Nanobody variants against the ARAP2 PH domain

The target is the PH domain of human Arf-GAP with Rho-GAP domain, ANK repeat and PH domain-containing protein 2 (ARAP2).

Target sequence: TPEKCGYLELRGYKAKIFTVLSGNSVWLCKNEQDFKSGLGITIIPMNVANVKQVDRTVKQSFEIITPYRSFSFTAETEKEKQDWIEAVQQSIA

Starting nanobody, numbered sequentially: QGQLVESGGGLVQPGGSLRLSCADAGDIHDFTPMAWYRQAPGKERELVARITGGGFTFYADFVKGRFTISRDNAKSTLYLQMNSLKPEDTAMYYCARSDGLWLEEEDIDYWGQGTRVTVSA

Predicted starting complex, target first:
Amino acid sequence: TPEKCGYLELRGYKAKIFTVLSGNSVWLCKNEQDFKSGLGITIIPMNVANVKQVDRTVKQSFEIITPYRSFSFTAETEKEKQDWIEAVQQSIA
Amino acid sequence: QGQLVESGGGLVQPGGSLRLSCADAGDIHDFTPMAWYRQAPGKERELVARITGGGFTFYADFVKGRFTISRDNAKSTLYLQMNSLKPEDTAMYYCARSDGLWLEEEDIDYWGQGTRVTVSA
């Protein structure tokens, strides 16, 4: 059972990504069915950061930082964003 | 443009083992999504196994514990260890890499030329 899951917008992708936090790993899947089938990719966060807007085009965004690259996510609400940041921070700590 | 070169195929009897290798002239790192696909004569190409960030793996149902996907980032090489081979495993095996996140056949950016595996008595 995942600690947190839901659909988030990921920079560079039009369709929302089913995102699952479980243990110290985050799964990125095309949809919930793919997650249940073991598809998608897994990343291991090193850090998570609030994303400051430069030009007002990125709203309710946060960034998960991994050894290889950063992943910029956008949530539908500020509360959802903060809930994700907190959950990921706890998995790193 | 990345180039993938498979090797290690050959003729083997049922129950035998082979280790396929896929050298990538480009960069391979821990998070590069890579996969093995296969295509038997007269059949559609199908996923065998994939490996993604952090060493997480997925295997098609027909593998049933017989194959192991792995990689050596220092050598830029992807492997498929195939044990307990069956005649049904006879196929051309392809290495695949995506620049994006996904490894469905339509998402693959680079395919190798393939290496032939024949399993027969």

All structures and outcomes here are computed predictions, untested by experiment.

What happens with the binder edits H29->V and R50->M, when H29 touches target Y68 and R50 touches target L39 while hydrogen-bonding to the backbone of G38 and G40? The pair is predicted to diminish binding. No reliable pose emerges. Methionine cannot donate arginine's hydrogen bonds, but either edit could be responsible.

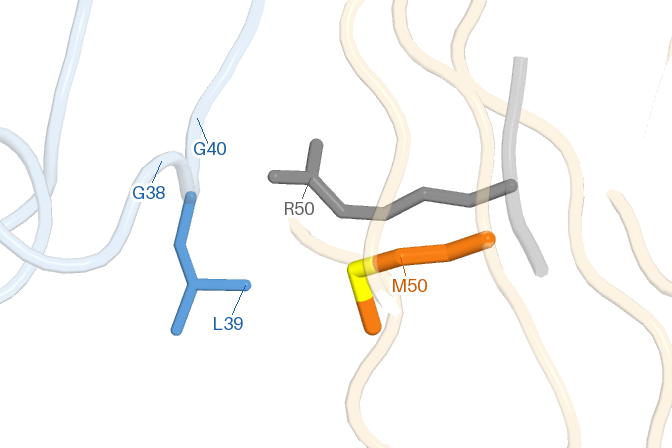
R50->M, with the old side chain gray, the new one orange, and target G38, L39 and G40 blue. These views use one predicted model apiece and draw its polar contacts as dashes; a bond that most other predictions lack is treated as absent in the text.

How does G100->I fare in CDR3, where the glycine only grazes target Y13? It is predicted to diminish binding. The binder's placement becomes uncertain; perhaps the loop needs glycine's flexibility or small size.

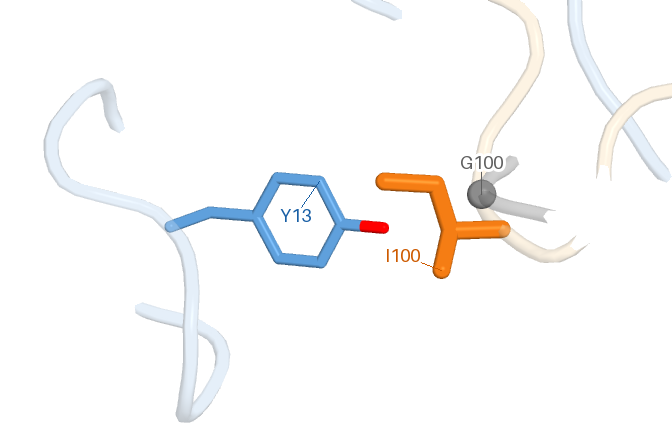
G100->I beside target Y13, overlaid on the earlier pose.

What does F31->D do in CDR1, where the ring rests against target I43, P67 and Y68? Predicted binding is about the same, so the start remains the best design so far. D31 hydrogen-bonds to target T66, while binder F56 gains contact with target W27 and binder L101 with target L10 and L28. These contacts may offset the lost ring.

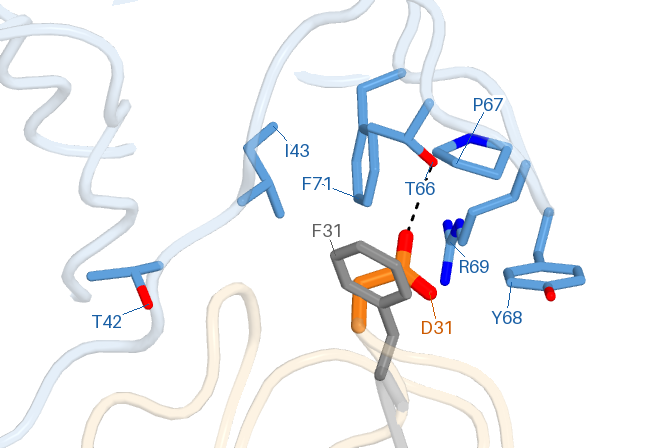
F31->D near target I43, T66, P67 and Y68.

What if H29->Y and F56->S replace the residues touching target Y68 and T42, respectively? Together they are predicted to diminish binding. There is no dependable pose to inspect, so crowding at 29 and lost aromatic packing at 56 are both possible causes.

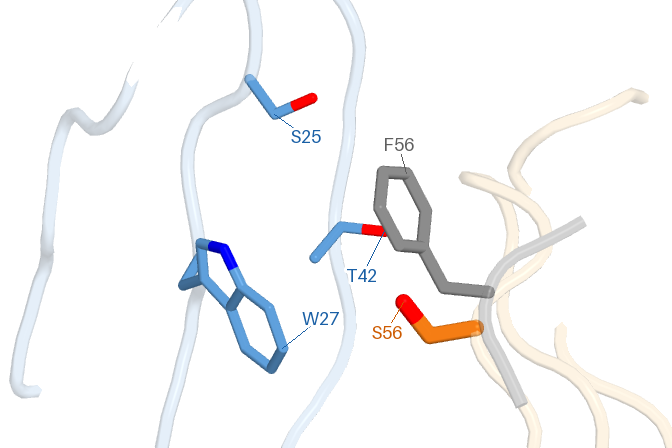
F56->S near target S25, W27 and T42.

How about F31->Y, adding a hydroxyl to the ring that meets target I43, P67 and Y68? Binding is predicted to hold roughly steady, and F31 stays. Y31 keeps only the contact with target Y68, which suggests the others contribute little.

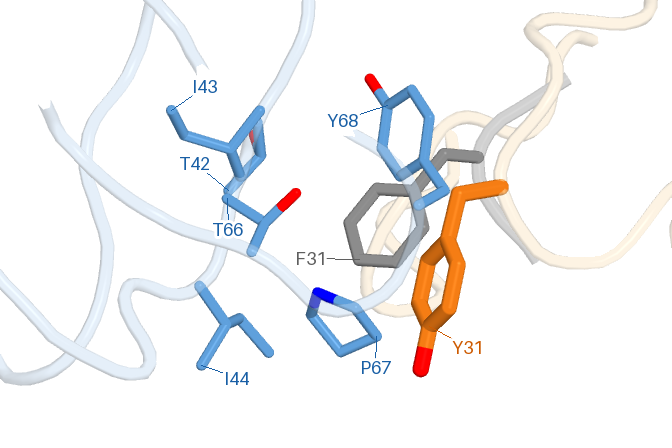
F31->Y near target I43, P67 and Y68.

What comes of L101->Y, at a CDR3 leucine lying against target Y13 and I41? This variant is predicted to diminish binding relative to the start. Its position on the target is unclear, though tyrosine may be too bulky or polar here.

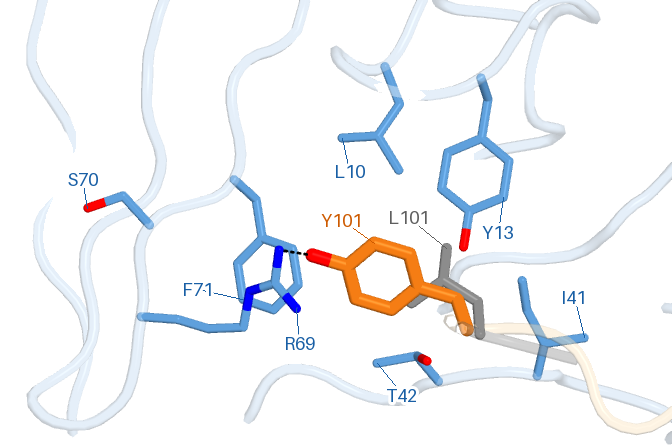
L101->Y near target L10, Y13, I41 and F71.

And F31->L, which puts a branched side chain in place of the ring against target I43, P67 and Y68? This edit is predicted to boost binding and gives the best design so far. L31 nestles against target P45, T66, Y68 and F71, where a smaller hydrophobic group may fit better. Elsewhere, binder F56 shifts from target T42 to I43, binder L101 trades target I41 for L28 and a backbone hydrogen bond to T42, and binder R50 loses its bond to target G40.

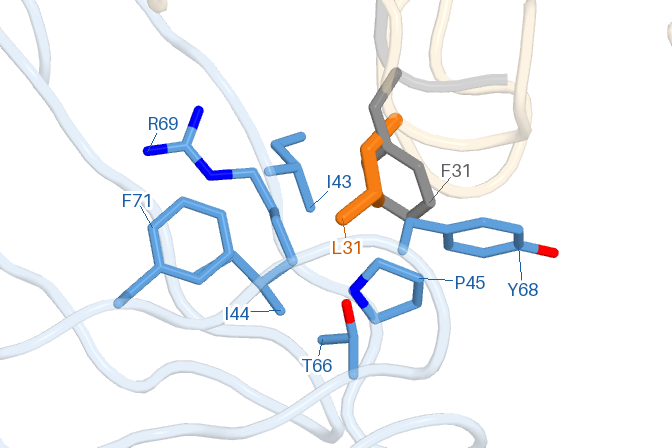
F31->L near target P45, T66, Y68 and F71.

What follows from L31->W and F56->M, when L31 meets target P45, T66, Y68 and F71, and F56 meets target W27 and I43? The combination is predicted to diminish binding. No trustworthy pose results. Tryptophan may overfill the space that leucine occupies, or methionine may be a poor substitute for the ring at 56.

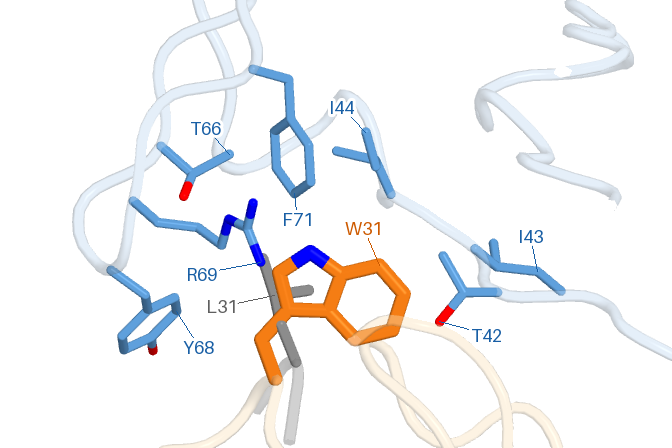
L31->W near target T66, Y68 and F71, overlaid on the earlier pose.

How do T52->V and F56->Y fare in CDR2, where T52 only brushes target I41, T42 and I43, and F56 leans on target W27 and I43? They are predicted to boost binding, and both carry forward. V52 sits against target T42 and I43, while Y56 keeps target I43 and hydrogen-bonds to S25. Closer packing, the new hydroxyl or both could account for the gain.

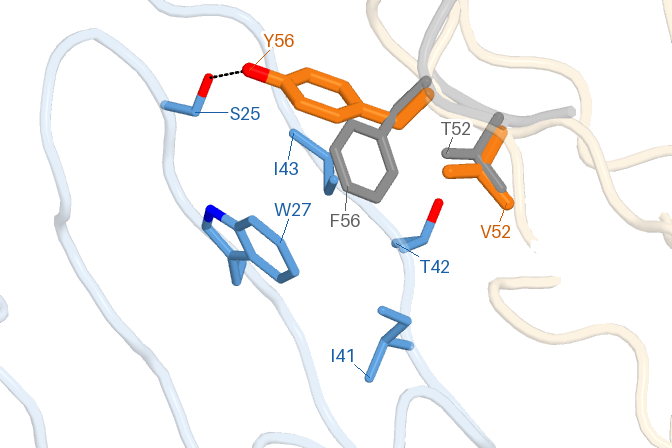
T52->V and F56->Y near target S25, W27, T42 and I43.

What does R50->F do, replacing an arginine that hydrogen-bonds to the backbone of target G38? It is predicted to boost binding, so F50 joins the best design so far. The ring lies against target L39 and I41, while binder Y56 gains target W27 and I41 and binder F58 gains target G38. Covering this hydrophobic patch seems to be worth more than the lost hydrogen bond.

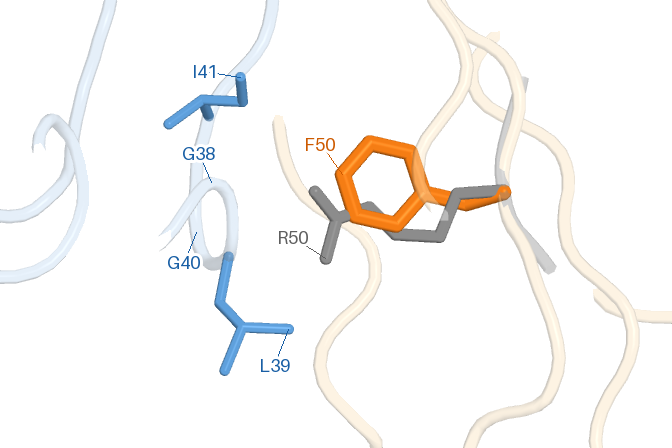
R50->F near target G38, L39, G40 and I41.

How does L101->Y behave in this setting, with leucine touching target Y13, L28, T42 and F71 and its backbone hydrogen-bonded to T42? The edit is predicted to diminish binding sharply. Y101 retains the T42 and F71 contacts but exchanges target Y13 and L28 for L10 and R69. The backbone of binder D99 gains a hydrogen bond to target R69, and binder D30 loses target Y68. The larger side chain probably cannot settle where leucine does.

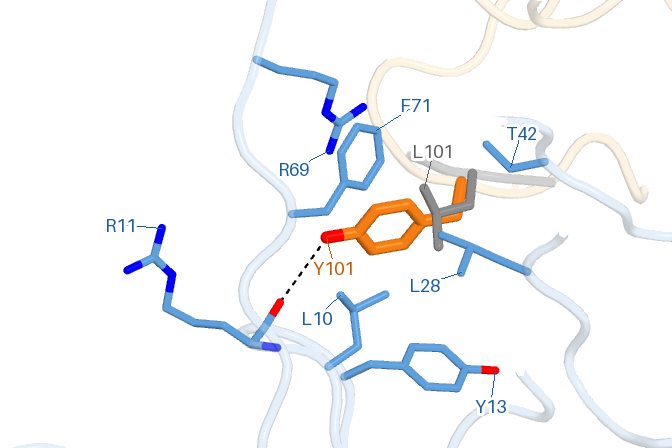
L101->Y near target L10, Y13, L28, T42, R69 and F71.

What about V52->T with L103->V, when V52 touches target T42 and I43 and L103 has no lasting target contact? This variant is predicted to boost binding and becomes the best design so far. T52 keeps target T42 and hydrogen-bonds to the backbone of I41, while the backbone of binder G53 bonds to target T42 and the backbone of I43. V103 likewise makes no lasting contact. Binder L31 trades target P45 and T66 for R69, and binder F50 loses target I41. Threonine may now help CDR2 pair with the target strand, hinting that the earlier gain owed more to Y56 than to V52, but neither variant isolates position 52.

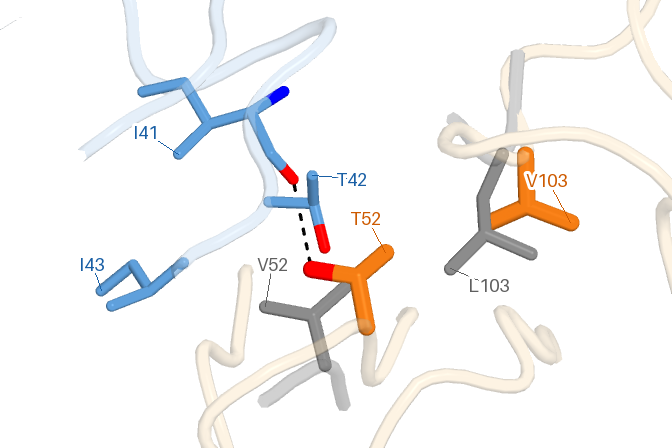
V52->T and L103->V, with target I41, T42 and I43.

What happens with G54->A and L101->F, when G54 shares a backbone hydrogen bond with target I43 and L101 touches target Y13, T42 and F71? The pair is predicted to diminish binding greatly. The pose is too uncertain to read. A methyl group could disturb the backbone pairing, and a ring at 101 may fit as poorly as tyrosine seems to.

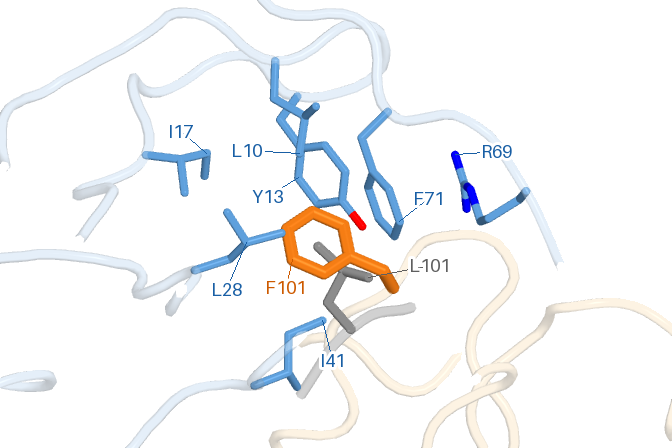
L101->F near target L10, Y13, L28 and F71.

How do H29->N and E104->G fare, given that H29 touches target Y68, while E104 forms a salt bridge with target K30, touches G40 and sits near the like-charged D34? They are predicted to diminish binding by a wide margin. No clear placement emerges. Losing the salt bridge may outweigh any relief from repulsion, though a looser loop or the edit at 29 could also matter.

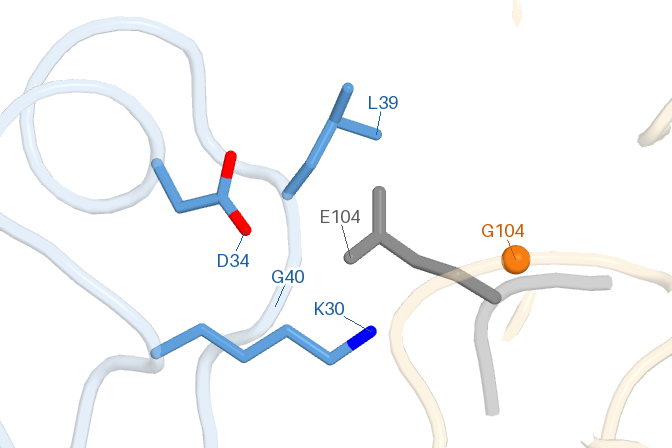
E104->G near target K30, D34 and G40, overlaid on the earlier pose.

What does D107->S do to the design, where the aspartate also forms a salt bridge with target K30? This edit alone is predicted to diminish binding steeply. S107 has no persistent target contact. Binder L101 gains target L28, but binder L31 loses target R69, and the hydrogen bonds from binder T52 to target I41 and from binder G53 to target T42 disappear. The charge pair may help hold the whole interface in register.

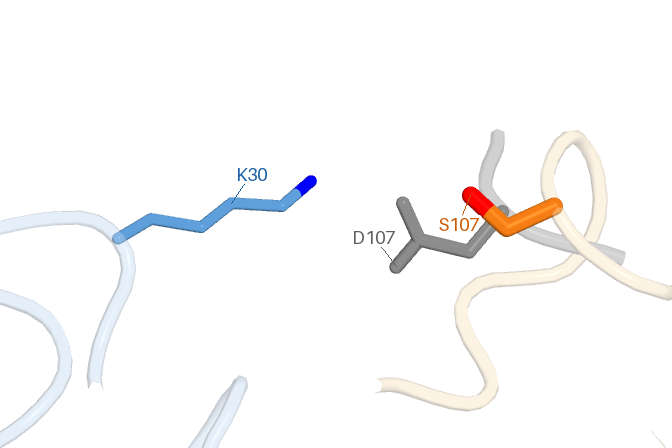
D107->S near target K30.

And E106->T, at a glutamate likewise salt-bridged to target K30? It is predicted to diminish binding severely. The binder cannot be placed reliably, but the result suggests that the neighbouring acidic residues cannot stand in for this one.

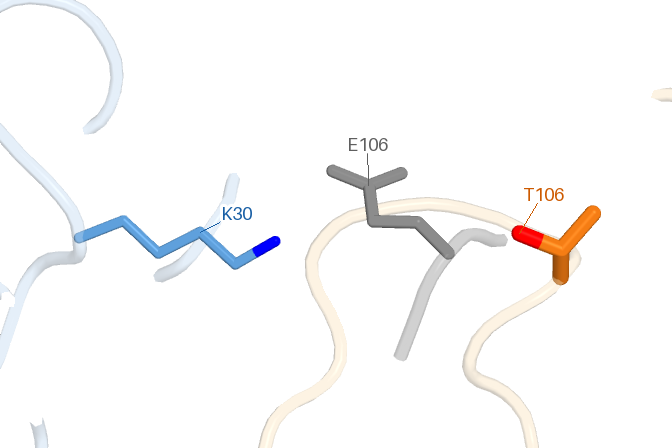
E106->T near target K30, overlaid on the earlier pose.

What results from F50->R and G53->S, when F50 rests on target L39 and the G53 backbone hydrogen-bonds to target T42 and I43? Together they are predicted to diminish binding heavily. R50 touches target L39 and bonds to the backbone of G38, and S53 bonds to the backbone of target I43. Binder L101 and E104 gain contacts, but binder T52, G54 and Y56 lose their hydrogen bonds to the target backbone. Arginine has already fared worse than phenylalanine at 50, and serine may also disturb the strand pairing.

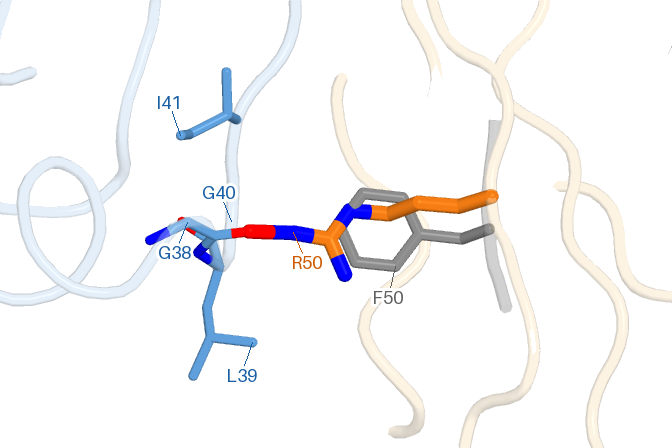
F50->R near target G38, L39, G40 and I41.

The best design overall carries F31->L, R50->F, F56->Y and L103->V, with threonine again at 52. Together these edits are predicted to boost binding greatly over the start, and the interface is modelled with confidence.

Final sequence: QGQLVESGGGLVQPGGSLRLSCADAGDIHDLTPMAWYRQAPGKERELVAFITGGGYTFYADFVKGRFTISRDNAKSTLYLQMNSLKPEDTAMYYCARSDGLWVEEEDIDYWGQGTRVTVSA

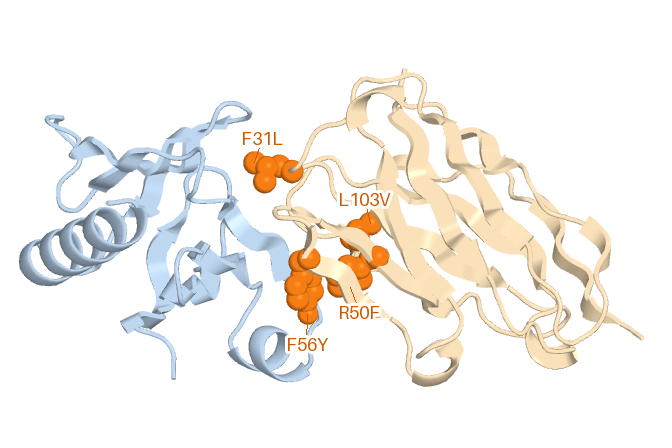
The final complex, with the target pale blue, the binder pale orange and the side chains that differ from the start as orange spheres.

The predictions favor a binder whose CDR2 lies along the target strand from I41 to I43, hydrogen-bonding through T52, G53 and G54, with aromatic side chains at binder positions 50, 56 and 58 covering target W27, G38, L39, I41 and I43. In CDR1, they prefer leucine at 31, against target Y68, R69 and F71, to phenylalanine, tyrosine or aspartate, while binder H29 and D30 also meet target Y68. In CDR3, they favor leucine at 101 and acidic residues at 104, 106 and 107 around target K30, with the clearest evidence for 106 and 107. Binder W102 makes broad contact, including target I17, L28 and G40, though no variant tests it.

The edits to avoid, by these predictions, are a ring at binder position 101, a bulky residue at 100 and loss of the negative charges facing target K30. Replacing binder H29, G53 or G54, removing the ring at 56 or putting tryptophan at 31 also looks unfavorable, but each is seen only alongside another edit.